# Fitting a nanobody to a DUF4258 domain

The surface this nanobody covers has two parts: a sheet bearing isoleucine, leucine and tyrosine side chains, and a neighboring helix rich in charged residues. It belongs to a DUF4258 domain-containing protein from the Parcubacteria group.

Target: MIIFTNHALKRMRERKVSRAQVLETIKNPEIEIVEDGNIKLARRGFAGKSLEVAIENGGNKTIVITLYWL

Starting nanobody: QVQLVESGGGSVQPGESLRLSCQASGRGFRIIEMAWYRQAPGKQRELVARIMITGHTEYGDSAWGRFTISRDNTRNTVYLQMTSLNVEDTAVYYCNGYAFKRGPYAEDYNYWGRGTQVTVSS

A model of the two together, with the target as the first chain:
């Protein structure tokens, strides 16, 4: 179950990131980086740009914290 | 729970530089994103620059390559190096932090500092 924070939804609008791009990045990341704690950065390319999505996994939930183009 | 304290503002002449600092303090939160915004009299608050925990940056139109945001994670401090200042840069500069609290609910909080005045005049 994937949950978007209000912050993540705001950044998606501002940065023109679709829900499909976020979900594909989480589901099929090309690169994952573990930050401190349970926060992970998932990275995947789309048409010459890379999307990075910050998530936290908690049991049966994945929380989308933020995202940005690299 | 999180406090943001700005410093480094002041009065300068056109063409001069200033470095703003913002120190974040608090427990139980992870600060994922920090930013500088500014507000000139009679204008809406606008983004100047953002920096993520990984060092990734974004700049608002007002920066125009003259401003550099940086972050010292060991001190929980964000900096804004401003160069080639002009009168249009006169504003109150606010530090903003996005904090994520770990837990069963996706709790996120934005914090704002009180602001620091930057005045550019001859």

All structures and effects on binding here are computed, not measured, and may be mistaken. Residues are numbered sequentially along each chain, without an antibody numbering scheme. Edits are always in the binder, and each mutant is built on and compared with the incumbent, the best design so far.

## 1. R30Y, E58Y and D108Y

What happens when tyrosines replace charges in each binding loop? In CDR1, R30 lies against target D36 and I39 and hydrogen-bonds to the D36 backbone. In CDR2, E58 forms a salt bridge with target R15. In CDR3, D108 rests on target H7 and bonds to its backbone.

The mutant ranks worse and is set aside. Its position on the target is uncertain, so its contacts cannot be read. Tyrosine cannot form a salt bridge, which may be part of the cost.

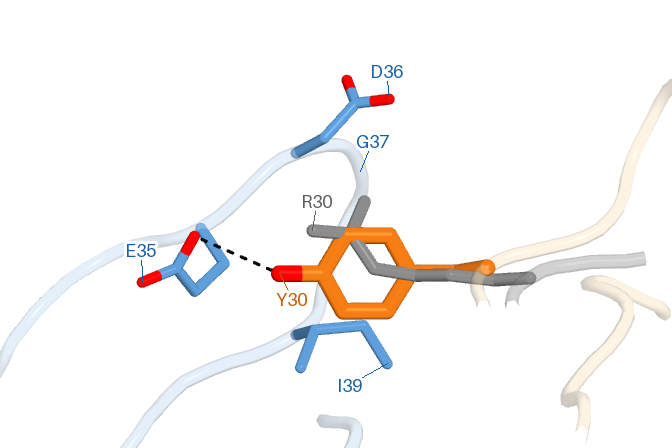
R30Y beside target E35, D36, G37 and I39, with the old side chain gray, the new one orange and target residues blue. These views use one predicted model apiece and draw its polar contacts as dashes; the description keeps to bonds found in a majority of the models.

## 2. E33Q, R102Y and D108N

Can neutral polar groups stand in for charges? Binder E33, in CDR1, pairs with target R11 and R15. Binder R102, in CDR3, pairs with target E56, while D108 holds target H7.

Predicted affinity falls, and the starting design stays. No reliable pose emerges. Glutamine keeps glutamate's shape without its attraction to arginine, a plausible loss, though the edits cannot be judged separately.

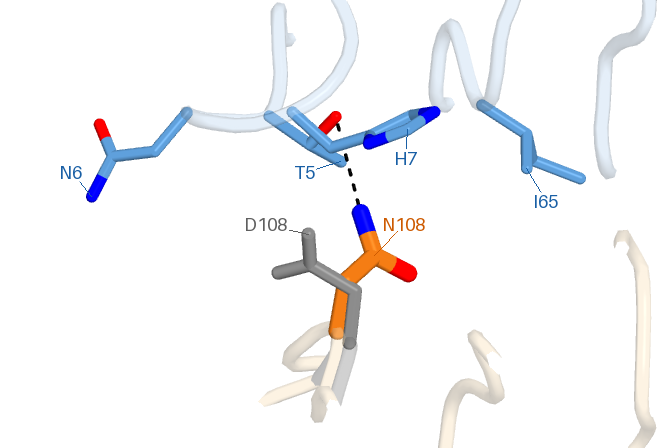
D108N near target T5, N6, H7 and I65.

## 3. R50N and D108G

What do shorter side chains do beside the helix? Binder R50, in CDR2, forms a salt bridge with target E14 but sits near the like charges of target R11 and R15. Glycine removes the D108 side chain from target H7.

The ranking is about unchanged, so neither edit is kept. N50 only grazes the arginines and G108 makes no lasting contact, while binder E33 gains a hydrogen bond to target T66. That gain and reduced repulsion may offset the losses.

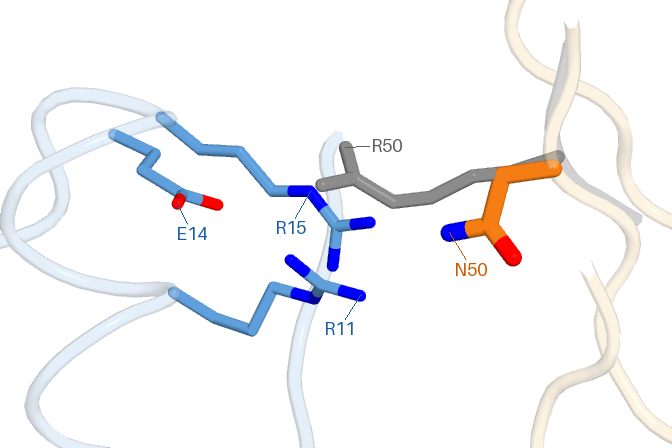
R50N with target R11, E14 and R15.

## 4. E58A, P104R and D108N

How does the binder respond to shedding acids and adding an arginine? Binder E58 pairs with target R15, P104 in CDR3 brushes target K61, and D108 bonds to the backbone of target H7.

This mutant ranks lower and is dropped. The model cannot place it with confidence. Losing the R15 partner, or adding positive charge near target K61, could be responsible.

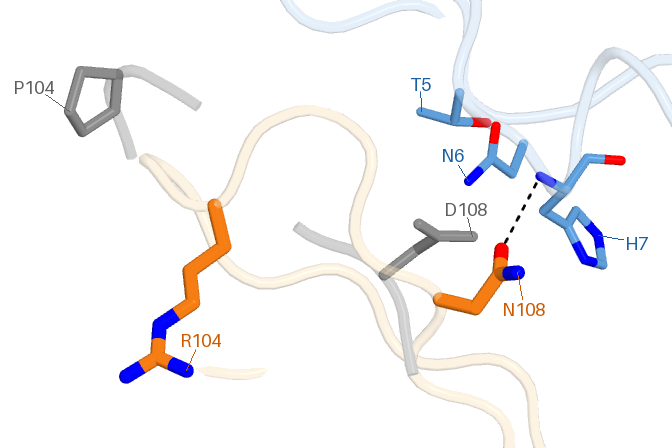
D108N and P104R, shown with target T5, N6 and H7.

## 5. I53F, E107T and D108S

What comes of a ring in CDR2 and small hydroxyl side chains in CDR3? Binder I53 and E107 have no steady partners, whereas D108 contacts target H7.

Predicted affinity rises, and all three edits enter the new incumbent. F53 settles against target I39 and A54, T107 stays clear of the target, and S108 lightly touches target T5 and H7. The ring's cover of a hydrophobic patch is the likeliest gain, although no mutant isolates it.

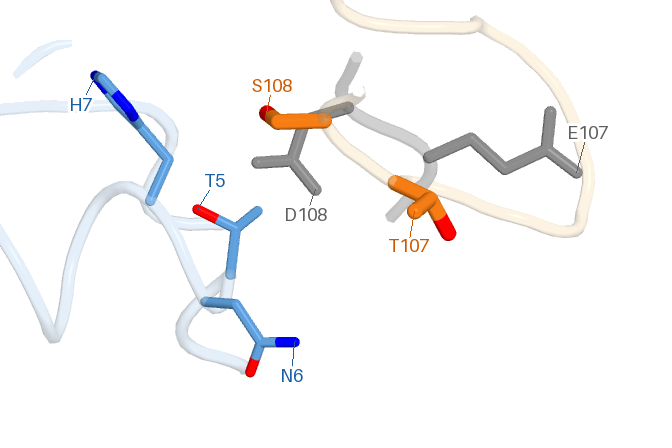
D108S and E107T alongside target T5, N6 and H7.

## 6. F53W, E58R and F100P

What follows from a larger ring, a reversed charge and a proline? Binder F53 covers target I39 and A54, E58 pairs with target R15, and F100 in CDR3 lies across target E56, I63 and I65.

The mutant ranks far worse, and the incumbent stands. With no trustworthy pose, the reasons are conjecture: R58 would repel target R15, and proline both removes an aromatic surface and constrains the loop.

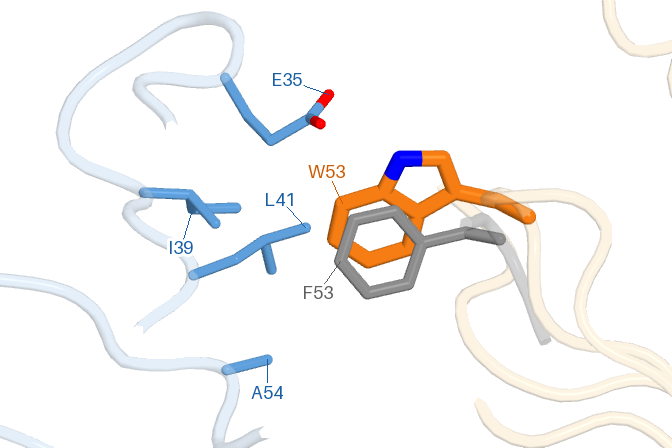
F53W laid onto the earlier design's pose, with target E35, I39, L41 and A54.

## 7. E33S, R50N and F53Y

How do two small polar residues and a tyrosine fare together? Binder E33 pairs with target R11, R50 with target E14, and F53 rests on target I39 and A54.

Predicted affinity falls steeply, and the edits are discarded. The binding geometry is unresolved. Since R50N was tolerated in mutant 3, suspicion leans toward the lost E33 charge or the hydroxyl added at a hydrophobic patch.

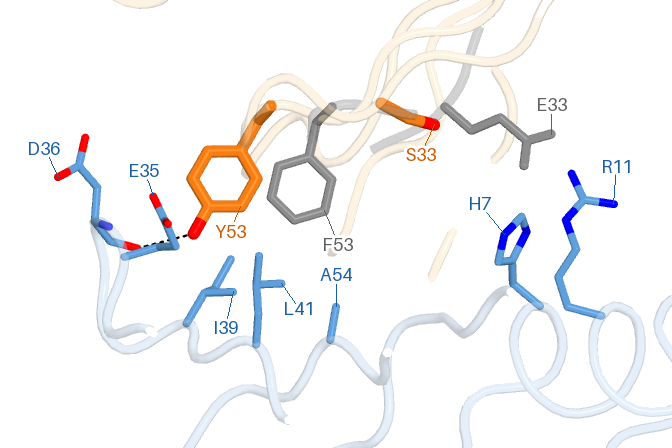
F53Y and E33S among target H7, R11, E35, D36, I39, L41 and A54.

## 8. R30G, T54S and Y98T

What if side chains shrink in every loop? Binder R30 leans on target I39. T54, in CDR2, touches target L41 and hydrogen-bonds to target Y68. Y98, in CDR3, lies against target H7 and bonds to target K10.

The result ranks much lower and is not kept. No dependable complex is predicted, perhaps because too much contact surface goes at once.

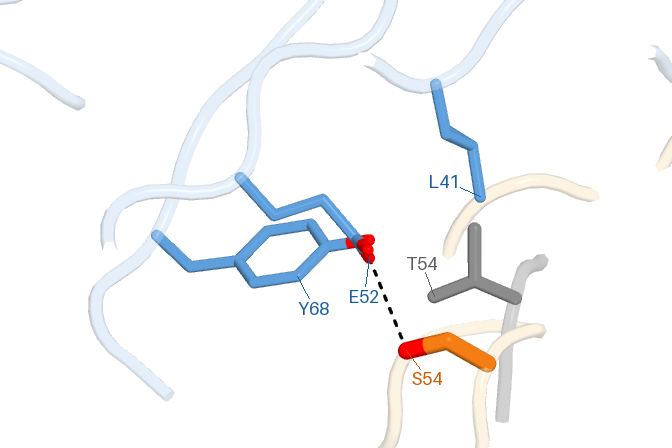
T54S next to target L41, E52 and Y68.

## 9. R50S, F53W and S108T

What happens when one side chain shrinks and two grow? Binder R50 pairs with target E14, F53 sits on target I39 and A54, and S108 skims target T5 and H7.

It ranks worse, leaving the incumbent in place. S50 loses touch with the target, T108 presses on target H7, and W53 keeps target A54 but trades I39 for L41. The missing salt bridge or the shifted ring may outweigh the new packing.

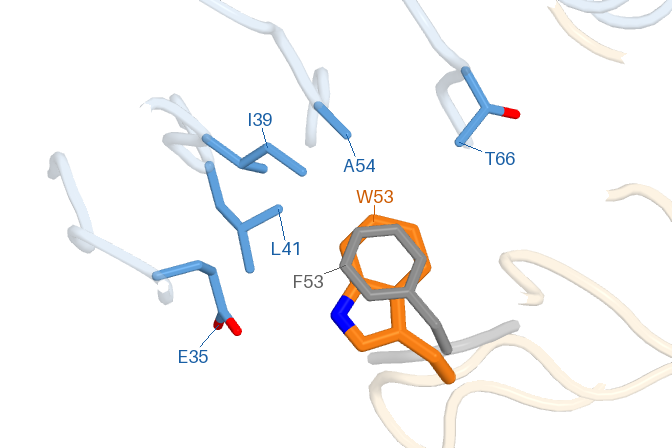
F53W with target E35, I39, L41, A54 and T66.

## 10. R50K and F53V

Is it enough to keep each residue's chemical class? Lysine preserves the positive charge that binder R50 offers target E14, and valine stays hydrophobic where F53 meets target I39 and A54.

Predicted affinity drops sharply, and neither edit survives. The pose is too uncertain to inspect. Valine probably lacks the reach of phenylalanine, as the original isoleucine did, though lysine may share the blame.

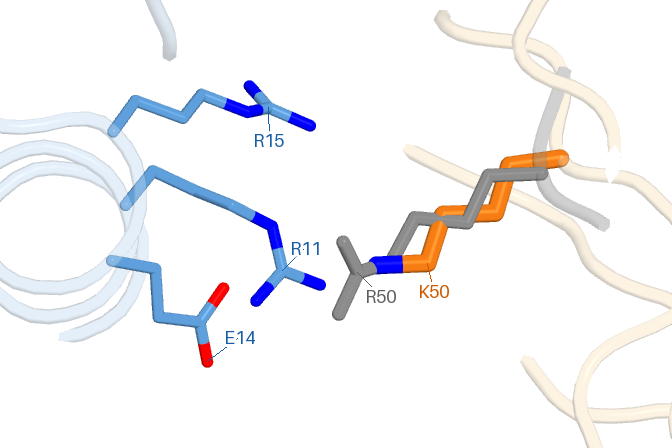
R50K near target R11, E14 and R15.

## 11. F100L and P104N

How does CDR3 take the removal of an aromatic ring and a proline? Binder F100 spans target E56, I63 and I65, while P104 has no steady contact in the incumbent.

The mutant ranks far higher and becomes the incumbent with both edits. L100 nestles against target T5 and I65, and N104 has no steady partner. Elsewhere, binder R30 gains a salt bridge to target E56, F53 reaches target I65, and Y105 takes over target I63 from binder A106. A smaller side chain and a freer backbone may together let the loops settle more closely.

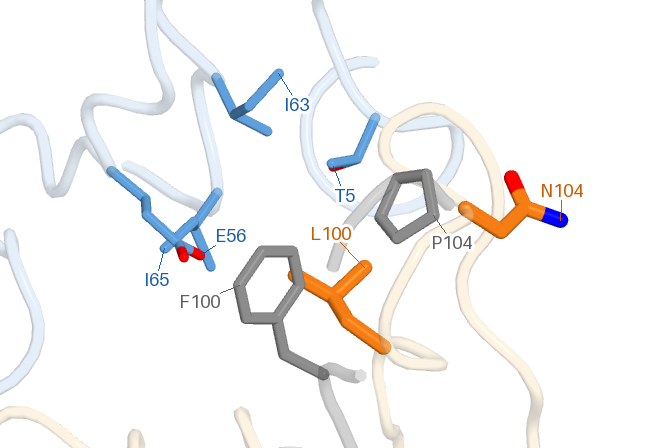
F100L and P104N with target T5, E56, I63 and I65.

## 12. R30K, R50E and T54S

What does a charge reversal do alongside two conservative edits? Binder R50 sits near target R11 and R15, R30 contacts target I39 and E56, and T54 meets target L41 and Y68.

The ranking is far worse, so the edits are abandoned. E50 does form salt bridges with both arginines, and binder E33 bonds to target T66. However, K30 switches from target E56 to D36, S54 keeps Y68 but loses L41, and binder S108 loses its hydrogen bonds to target N6. A locally attractive charge pair apparently cannot make up for these scattered losses.

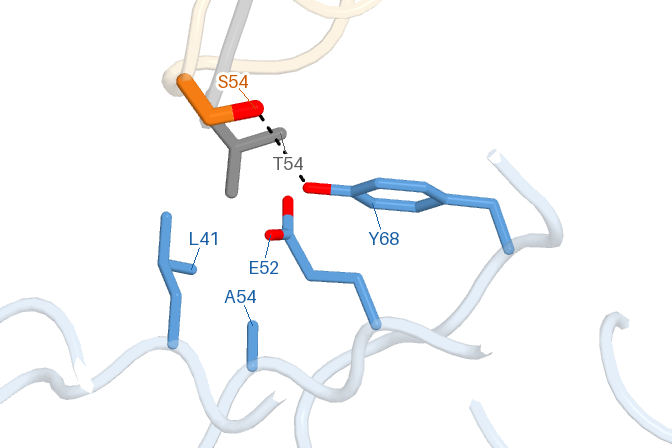
T54S amid target L41, E52, A54 and Y68.

## 13. R30H and Y105M

Can histidine and methionine serve against the sheet? Binder R30 touches target I39 and pairs with E56, while Y105 in CDR3 covers target K61 and I63.

Predicted affinity falls, and the incumbent is retained. H30 merely brushes target I39, and M105 lies on target E56 and I63. Binder L100 leaves target T5, and A106 loses its backbone hydrogen bond with target N6, suggesting that CDR3 has loosened.

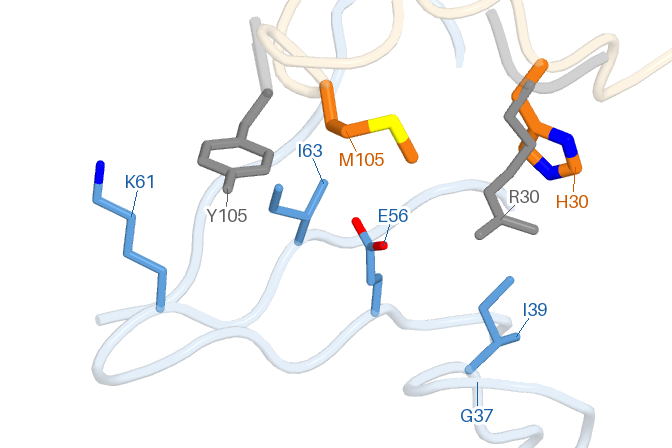
Y105M and R30H with target G37, I39, E56, K61 and I63.

## 14. M52A, Y98D and A106T

What comes of trading two bulky residues for smaller ones while enlarging a third? Binder M52, in CDR2, rests on target Y68, and Y98 on target H7. A106, in CDR3, bonds backbone to backbone with target N6.

This mutant ranks better, and all three edits are carried forward. A52 has little contact with target Y68, and T106 preserves the backbone bond. D98 stays against target H7, hydrogen-bonds to it and adds a salt bridge to target R11. An acid facing this basic helix plausibly explains the gain, though it is not tested alone.

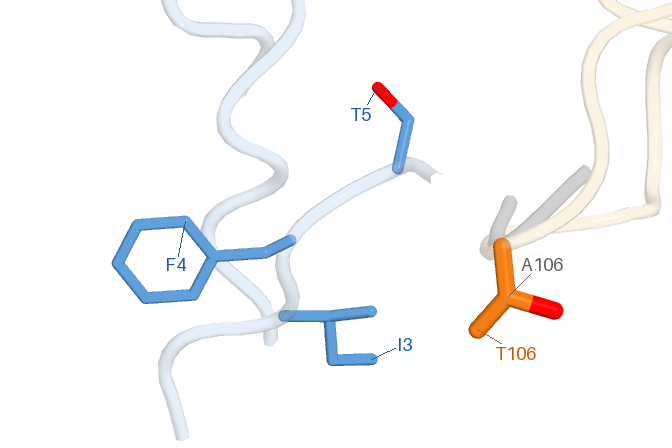
A106T beside target I3, F4 and T5.

## 15. R30I, F53W and T107S

Does more hydrophobic character at the sheet, with a trim in CDR3, suit this target? Binder R30 contacts target I39 and E56, F53 covers target I39, A54 and I65, and T107 grazes target N6.

The mutant ranks far lower and is rejected. I30 and S107 make no steady contacts, and W53 exchanges target I39 for T66. Binder L100 also loses target T5, and T106 its bond to target N6. The lost salt bridge and bulkier ring may unseat the binder.

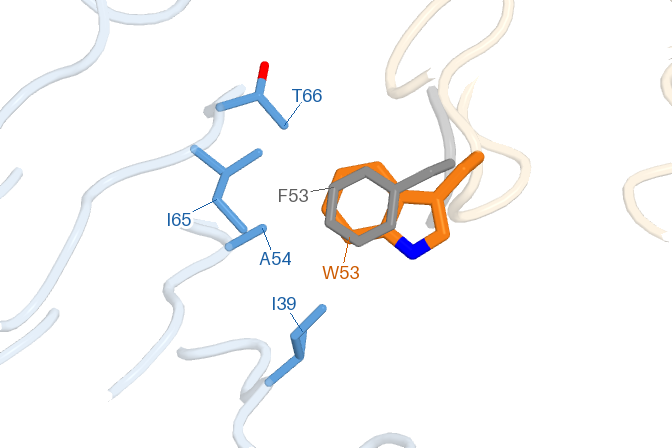
F53W with target I39, A54, I65 and T66.

## 16. R50T and L100I

How do side chains that branch next to the backbone fit here? Binder R50 pairs with target E14 close to R11 and R15, and L100 packs against target T5 and I65.

Predicted affinity falls, so neither edit is adopted. T50 has no steady partner, and I100 only skims target T5 and I65. Isoleucine matches leucine in size, but its shape seems to fill this spot less well.

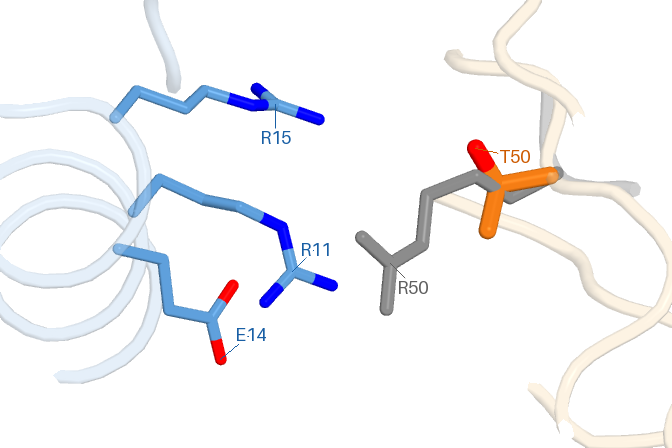
R50T with target R11, E14 and R15.

## What the predictions favor

Mutant 14 is the best overall, ranking far above the start with a confidently predicted interface. It carries M52A, I53F, Y98D, F100L, P104N, A106T, E107T and D108S.

Final nanobody: QVQLVESGGGSVQPGESLRLSCQASGRGFRIIEMAWYRQAPGKQRELVARIAFTGHTEYGDSAWGRFTISRDNTRNTVYLQMTSLNVEDTAVYYCNGDALKRGNYTTSYNYWGRGTQVTVSS

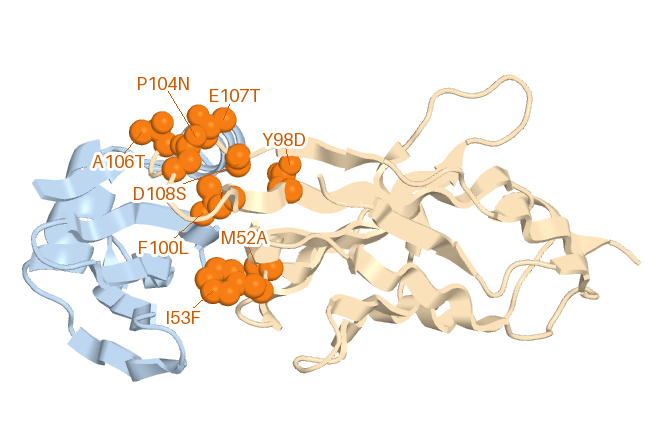
The whole final complex, with the target pale blue, the binder pale orange and side chains that differ from the start as orange spheres.

On the sheet, the predictions favor hydrophobic side chains of well-matched shape: binder F53 over target I39, A54 and I65, L100 against T5 and I65, and Y105 over I3, K61 and I63. Binder T54 and H56 meet target Y68, and R30 combines packing on target I39 with a salt bridge to E56.

At the helix, they favor acids at binder positions 33, 58 and 98, facing target R11 and R15, with I32 against target H7. Binder R50 pairs with target E14, and no mutant replacing it ranks higher, despite the nearby like charges. The backbone of binder T106 and the small polar S108 hydrogen-bond to target N6.

The predictions argue against removing the acids at 33 and 58, replacing R30, trimming T54, or substituting tryptophan, tyrosine or valine for F53. Because every mutant combines edits, these preferences are inferences about individual positions.